Engineer: The target is Ypar27, from Gammaproteobacteria, possibly a single domain of it: MGRYDGPHFSTENEDVVSIWVATCPLTEIPDEYFEDNHDENDDTPFNQFSSDFGFGYYDHDLVEANRSENSKATSLTELLQPMSYSQSFLAKATQLADSLQIKESSYIFILYNFKYCQKTTGISESKYMRFLGVFPYVRAS

The starting nanobody is: QVQLQESGGGLVQPGGSLRLSCAASGSIASIYSMGWYRQPPGKQREWVATIYRDGSIYYADSVKGRFAISRDNAKNTVYLQMNDLKPEDTAVYYCNAYERGIYSWGQGTQVTVSS

Predicted structure:
């Protein structure tokens, strides 16, 4: 019937990645935090993560994530480096993270072809996650 | 990391039954839930059923009472028993697994309900 009618950040014409980092040990994040909610009106947010950051739909096929060993925080470089096309955005992402004094995390969550806008939502963090930024990427390795 | 293989699709008459299977392999120890989605011709993919690690089971309203999801942990396989099939159930059925923000999908299996 109805659809979520809040802001949409998916983009077909712009190769950017939006990156979030956990601000707590991964074991404190509920298992279902990113799981779709199937039990409701189309006007509700897609899952708890998207609800916390003020948006609805995103394409699960365009998600990458990484975690530290044993839920101990590790450097963002270590978490980000294995991600697709990371050579094209890693330096900018870590430089921004350094300026925000974000040195390490236990978990990262990345949406490709998704341009989150903090000005639109007014939201930079939830109980579990912090939005780091949006970065262009290059598909050619 | 998680590989999913569906089987059991086919052509069936209205009122008939089919049983779909989804075998999981790879890094399966951390899977939180497994389930089924379907994509009818010309429509978006829609959720059908989910079974959780703790055994909890949920269904879309359109299939309640006709479909049953189950799991064989020894074989790492999830099943979807589809009874009283209707033409509206015609779709490509996809198995999925969810763990910590990541959805994994199978290749899909075609189910066609036609007289």
């Amino acid at each position: 019937m109805g659809r979520y009618d809040g802001p949409h950040f998916s983009t077909e014409n712009e190769d950017v990645v939006s990156i979030w980092v956990a601000t707590c040990p991964l074991t404190e994040i509920p298992d279902e935090y990113f799981e779709d909610n199937h039990d409701e009106n189309d006007d509700t947010p897609f899952n708890q993560f998207s609800s916390d950051f003020g948006f609805g739909y995103y394409d699960h096929d365009l998600v990458e994530a990484n975690r530290s060993e044993n839920s101990k925080a590790t450097s963002l470089t270590e978490l980000l480096q294995p991600m697709s096309y990371s050579q094209s955005f890693l330096a900018k992402a870590t430089q921004l993270a350094d300026s925000l004094q974000i040195k390490e995390s236990s978990y990262i969550f990345i949406l490709y072809n998704f341009k989150y806008c903090q000005k639109t939502t007014g939201i930079s963090e939830s109980k579990y996650m912090r939005f780091l930024g949006v970065f262009p990427y290059v598909r050619a390795s | 990391q998680v590989q999913l293989q569906e089987s059991g699709g086919g052509l069936v008459q209205p009122g008939g039954s089919l049983r779909l299977s989804c075998a999981a392999s790879g890094s399966i120890a951390s899977i939180y839930s497994m389930g089924w989605y379907r994509q009818p011709p010309g429509k978006q993919r829609e959720w059908v059923a989910t079974i959780y690690r703790d055994g909890s089971i949920y269904y879309a309203d359109s299939v309640k009472g006709r479909f049953a999801i189950s799991r064989d942990n020894a074989k790492n396989t999830v099943y979807l028993q589809m009874n009283d099939l209707k033409p509206e159930d015609t779709a490509v059925y996809y198995c999925n697994a969810y763990e910590r923000g990541i959805y994994s999908w199978g290749q899909g299996t075609q189910v066609t309900v036609s007289s």

How does it sit on the target?

Analyst: The structures and outcomes here are all computed, so experiments might show something different. Numbering runs sequentially along each chain, without an antibody scheme.

The binder meets a largely acidic set of loops. Its Tyr32 and Ser33 in CDR1, Tyr52 in CDR2 and Tyr98 in CDR3 gather around target Glu35. CDR3 also reaches target Leu26, His60, Arg67 and Tyr107, while framework Trp47 and Trp105 touch target His38 and Asp61, respectively.

Engineer: Binder Tyr103 hydrogen-bonds to the backbone of target Asp36 and rests against His60. How does predicted binding shift with Y103R?

Analyst: It shifts sharply downward. No reliable pose emerges, which suggests that a positive charge cannot replace the ring here, even beside acidic loops.

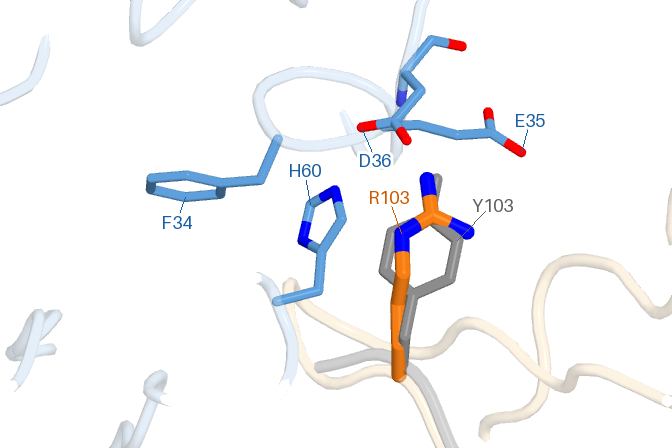
Y103R laid onto the earlier pose near target Asp36 and His60, with the old side chain gray, the new one orange and target residues blue. Throughout, dashed lines are the polar contacts of just the one model drawn; the discussion ignores those that don't recur across predictions.

Engineer: Binder Arg100 salt-bridges target Asp31, hydrogen-bonds to the Leu26 and Ile29 backbones, and lies against Leu26 and the like-charged Arg67. What does R100Y do to complex formation?

Analyst: Complex formation is predicted to be strongly disfavoured. Tyrosine still touches target Leu26 and Arg67 and keeps a backbone bond to Tyr107. Losing arginine's polar contacts probably hurts, and binder Trp105 also loses its bond to target Asp61.

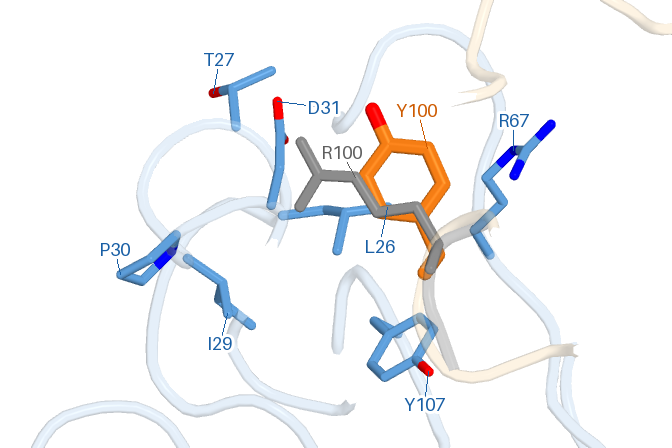
R100Y beside target Leu26, Asp31, Arg67 and Tyr107.

Engineer: Binder Tyr98 lies against target Phe34 and Glu35, hydrogen-bonding to their backbones and that of Asp31. Does Y98S weaken or strengthen the modelled grip?

Analyst: It weakens it. Serine bonds to target Glu35, but binder Ser33 and Tyr52 lose their bonds to that residue. The short side chain seems unable to span the loop as tyrosine does.

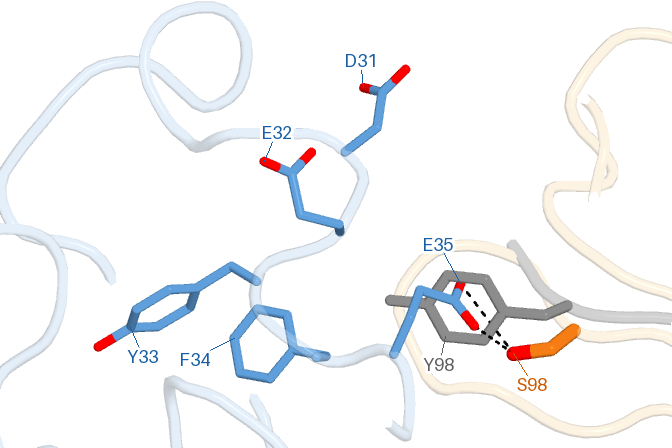
Y98S beside the target loop from Asp31 to Glu35.

Engineer: Binder Ser33 hydrogen-bonds to target Glu35. Does S33K improve predicted affinity?

Analyst: No, it drops steeply, and the binder cannot be placed with confidence. The charge should suit glutamate, so lysine may simply be too long for this spot.

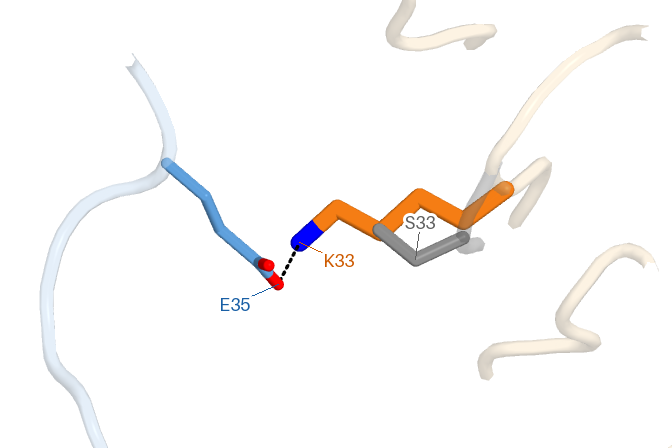
S33K with target Glu35.

Engineer: Binder Tyr52 leans on target Glu35 and hydrogen-bonds to it. Is Y52G a worse binder than the working design?

Analyst: Yes, it is predicted to bind worse. The nanobody takes a different pose, with the glycine only grazing target Gly122. Removing the side chain probably loosens the anchor on Glu35.

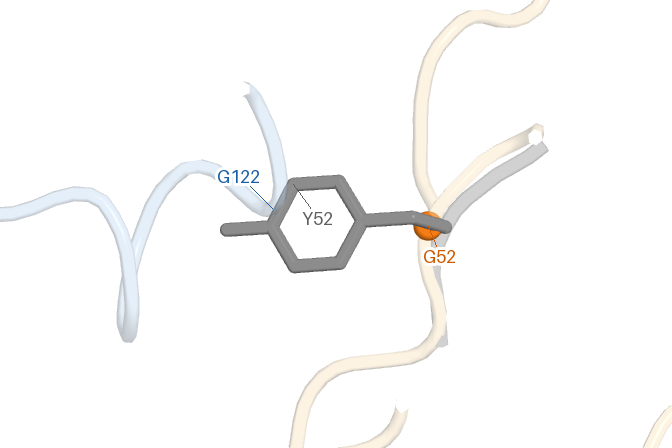
Y52G near target Gly122, with the old binder laid onto the new pose.

Engineer: Back at binder Tyr98, which holds the target backbone at Asp31, Phe34 and Glu35, how does binding shift with Y98T?

Analyst: The prediction shifts far downward, with no dependable pose. Threonine presumably lacks the reach, though the contacts do not explain why it fares worse than serine.

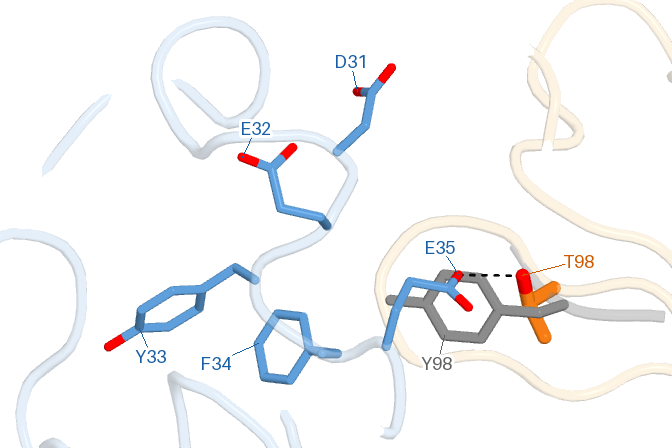
Y98T with target Asp31, Phe34 and Glu35.

Engineer: Y98H puts a different ring where that tyrosine meets target Phe34 and Glu35. What is the outcome for complex formation?

Analyst: It is predicted to be heavily disfavoured, and the docking is uncertain. Histidine is shorter and probably cannot reproduce tyrosine's bonds to the target backbone.

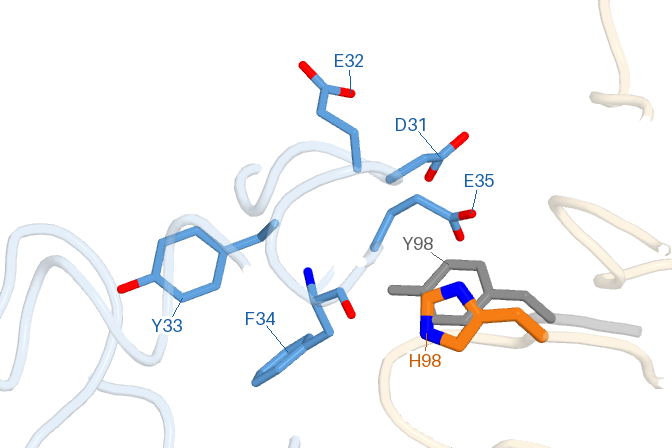
Y98H alongside target residues Asp31 through Glu35.

Engineer: R100I removes the binder arginine that pairs with target Asp31 and bonds to the Leu26 and Ile29 backbones. Does the grip weaken or strengthen?

Analyst: The computed grip weakens. Isoleucine nestles against target Leu26, Ile29, Phe34 and Tyr107, keeping the backbone bond to Tyr107. That hydrophobic packing may partly repay the lost polar contacts, making this swap less costly than tyrosine.

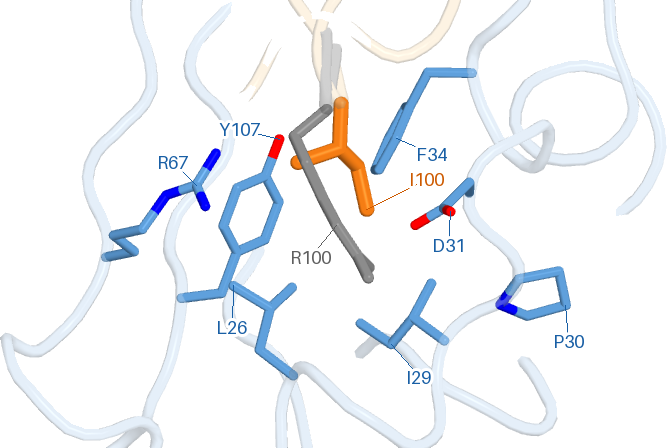
R100I among target Leu26, Ile29, Phe34 and Tyr107.

Engineer: Binder Glu99 forms a salt bridge with target Arg67. Does E99R improve affinity?

Analyst: No, predicted affinity falls a long way, and no convincing arrangement appears. The reversal likely turns attraction to Arg67 into repulsion.

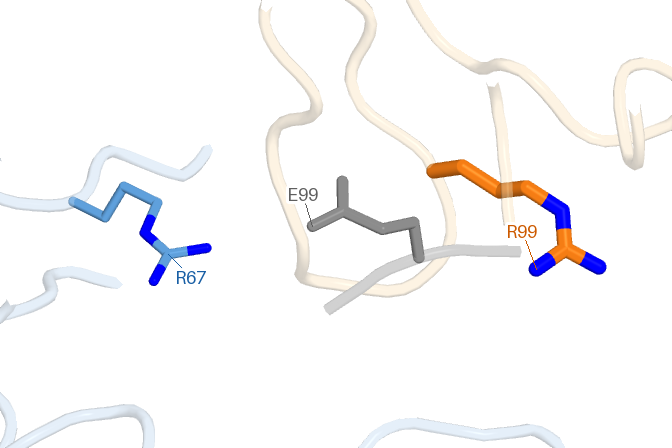
E99R with target Arg67.

Engineer: Binder Gly101 only brushes target Phe34, Val63, Tyr107 and Phe109. Is G101D worse than the working design?

Analyst: Yes, it is expected to bind much worse, and its placement is unresolved. Burying a carboxylate among those largely nonpolar side chains is probably costly.

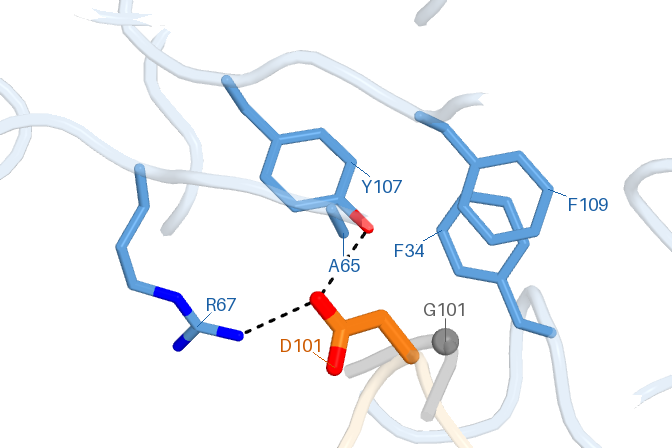
G101D near target Phe34, Tyr107 and Phe109.

Engineer: G101E puts a longer acid at that glycine, by the same target aromatics. How does binding shift?

Analyst: Predicted binding shifts steeply downward, again without a trustworthy pose. Extra length apparently does not relieve the mismatch between a charge and a hydrophobic patch.

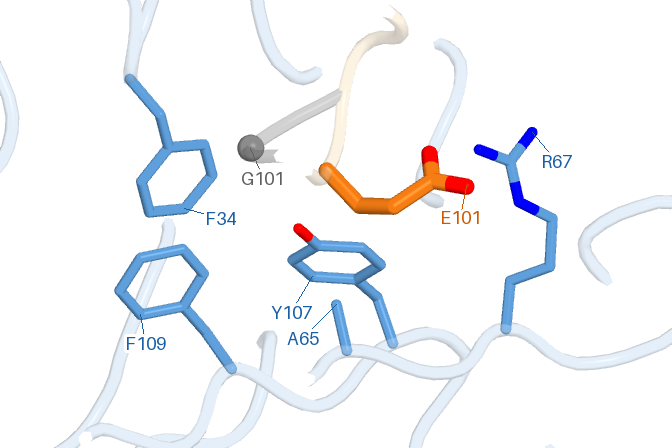
G101E laid onto the earlier pose, near target Phe34, Tyr107 and Phe109.

Engineer: Y52K replaces the binder tyrosine that touches and hydrogen-bonds to target Glu35. What happens to complex formation?

Analyst: It is predicted to be strongly favoured. Lysine forms a salt bridge with Glu35. Position 52 seems to offer the spacing for this charge pair, where position 33 does not. Y52K is carried forward in the working design.

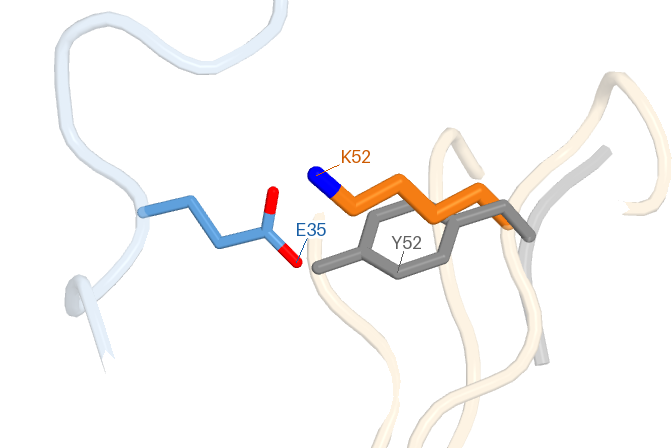
Y52K with target Glu35.

Engineer: On that background, binder Gly101 makes only glancing contact with target Phe34, Val63, Tyr107 and Phe109. Does G101L weaken or strengthen the grip?

Analyst: It strengthens the predicted grip. Leucine settles against target Leu26, Ile29, Asp31, Phe34 and Tyr107, and its backbone bonds to Tyr107. It likely fills a hydrophobic space that glycine leaves empty and acids suit poorly.

The pose also shifts. Binder Tyr37, Gln44 and Thr50 gain contacts with target Asp36, Asp59 and His38, respectively. Binder Arg100 leaves target Leu26, and binder Arg53 loses a salt bridge to target Asp31. G101L joins Y52K in the working design.

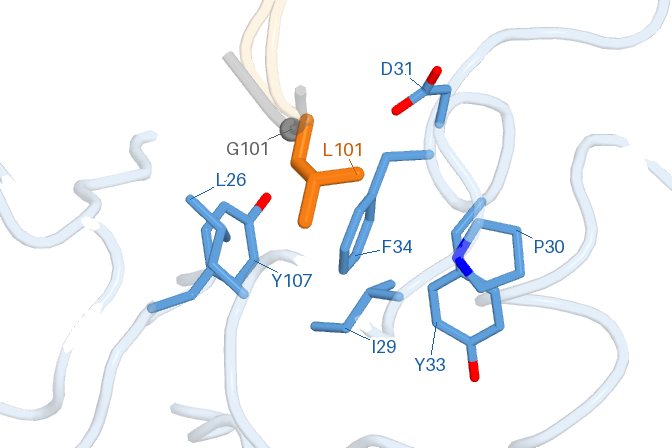
G101L among target Leu26, Ile29, Phe34 and Tyr107, with the old binder laid onto the new pose.

Engineer: Binder Tyr103 now rests against target Glu35 and His60, still bonding to the Asp36 backbone. Does Y103F improve affinity?

Analyst: No, modelled affinity drops. Phenylalanine keeps only the Glu35 contact, and binder Ile102 comes away from target Tyr107. The hydroxyl probably both supplies the backbone bond and positions the ring.

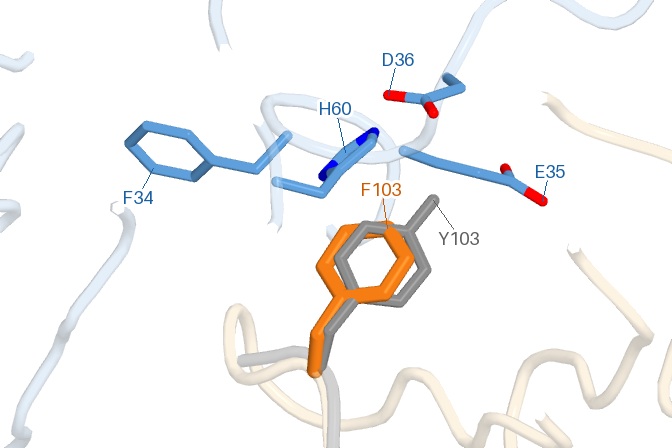
Y103F beside target Glu35, Asp36 and His60.

Engineer: Binder Tyr98 now lies against target Asp31, Phe34 and Glu35 while bonding to their backbones. Is Y98E worse than the working design?

Analyst: Yes, it is predicted to bind far worse, with no settled pose. The swap removes the ring and likely adds repulsion from the acidic loop.

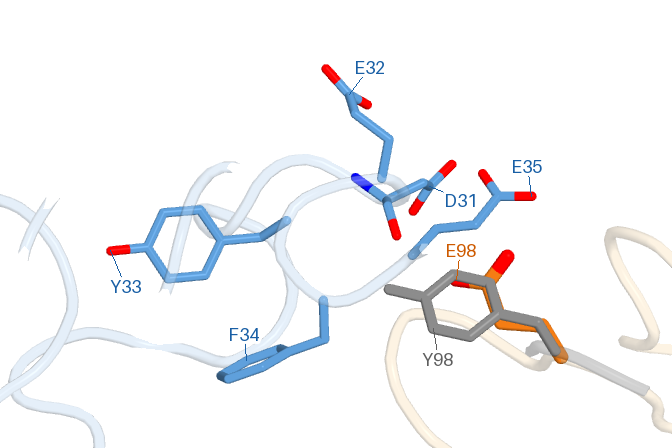
Y98E laid onto the earlier pose, beside target Asp31, Phe34 and Glu35.

Engineer: Y103I takes away the binder ring that touches target Glu35, Asp36 and His60. How does binding shift?

Analyst: It shifts far downward in the prediction. Isoleucine just skims target Phe34. Binder Tyr98 loses its bond to the target Glu35 backbone, and binder Ile102 loses target Tyr107. New contacts between binder Gln44 and target Tyr57 apparently cannot compensate.

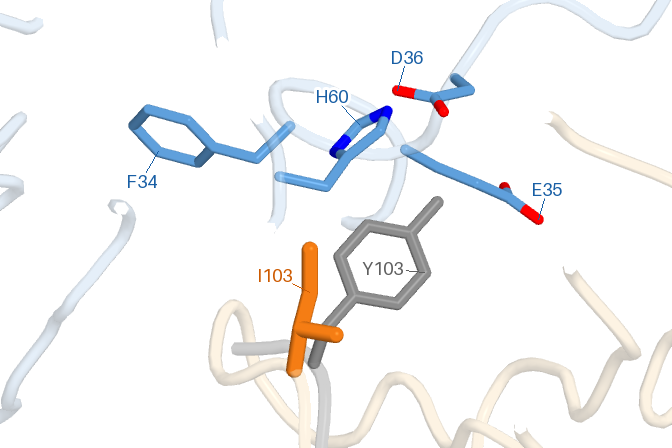
Y103I with target Phe34, Glu35, Asp36 and His60.

Engineer: Y103L replaces that same tyrosine, with its bond to target Asp36 and its contact with Glu35 and His60. What is the outcome for complex formation?

Analyst: It is predicted to be greatly disfavoured. Leucine scarcely reaches target His60, and binder Gln44 leaves target Asp59, although binder Arg53 regains its bridge to target Asp31. Given the smaller loss with phenylalanine, both ring and hydroxyl seem to matter.

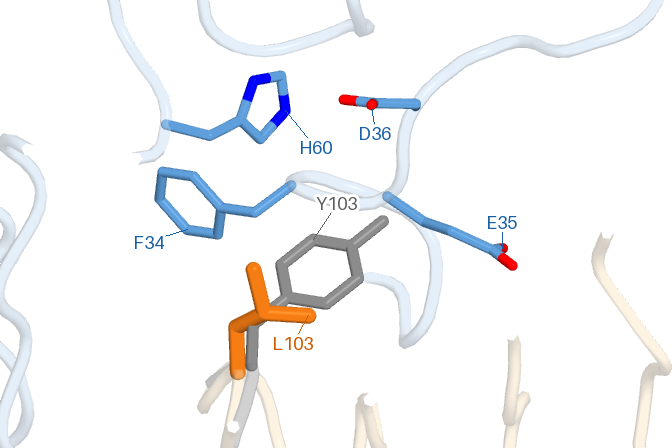
Y103L near target Glu35, Asp36 and His60.

Engineer: Which design comes out best overall?

Analyst: The one carrying Y52K and G101L, which has a confidently modelled interface and is predicted to bind far better than the start: QVQLQESGGGLVQPGGSLRLSCAASGSIASIYSMGWYRQPPGKQREWVATIKRDGSIYYADSVKGRFAISRDNAKNTVYLQMNDLKPEDTAVYYCNAYERLIYSWGQGTQVTVSS

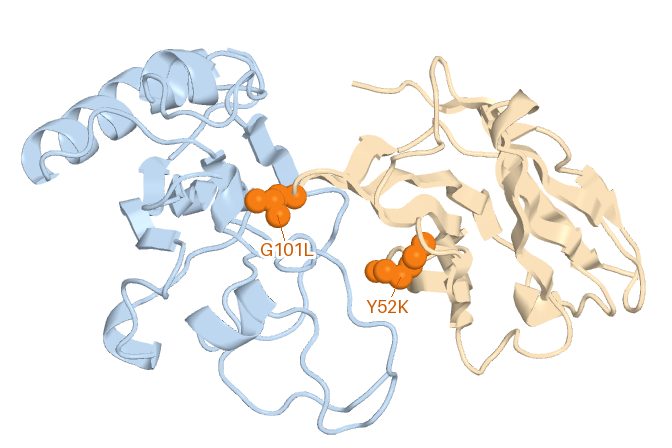
The whole final complex, with the target pale blue, the binder pale orange and the Y52K and G101L side chains as orange spheres.

Engineer: What does this target want from a binder?

Analyst: The predictions favour a hold on target Glu35 through a lysine at binder position 52 and a small hydrogen-bonding serine at 33. They favour tyrosines at binder 98 and 103, which combine ring packing with bonds to the target's loop backbone, and a hydrophobic leucine at binder 101 against target Leu26, Ile29, Phe34 and Tyr107. Framework Tyr37, Arg45 and Trp47 extend the interface to target Asp36, Asp61 and His38, respectively. Binder Glu99 and Arg100 look worth keeping, although that evidence comes from before the pose shifts.

The predictions argue against acids at binder 98 or 101, replacing the tyrosine at 98 or 103, and stripping the side chain from 52. They also discourage adding positive charge merely because the site is acidic: it helps at 52, where it meets a partner, but costs heavily at 33, 99 and 103.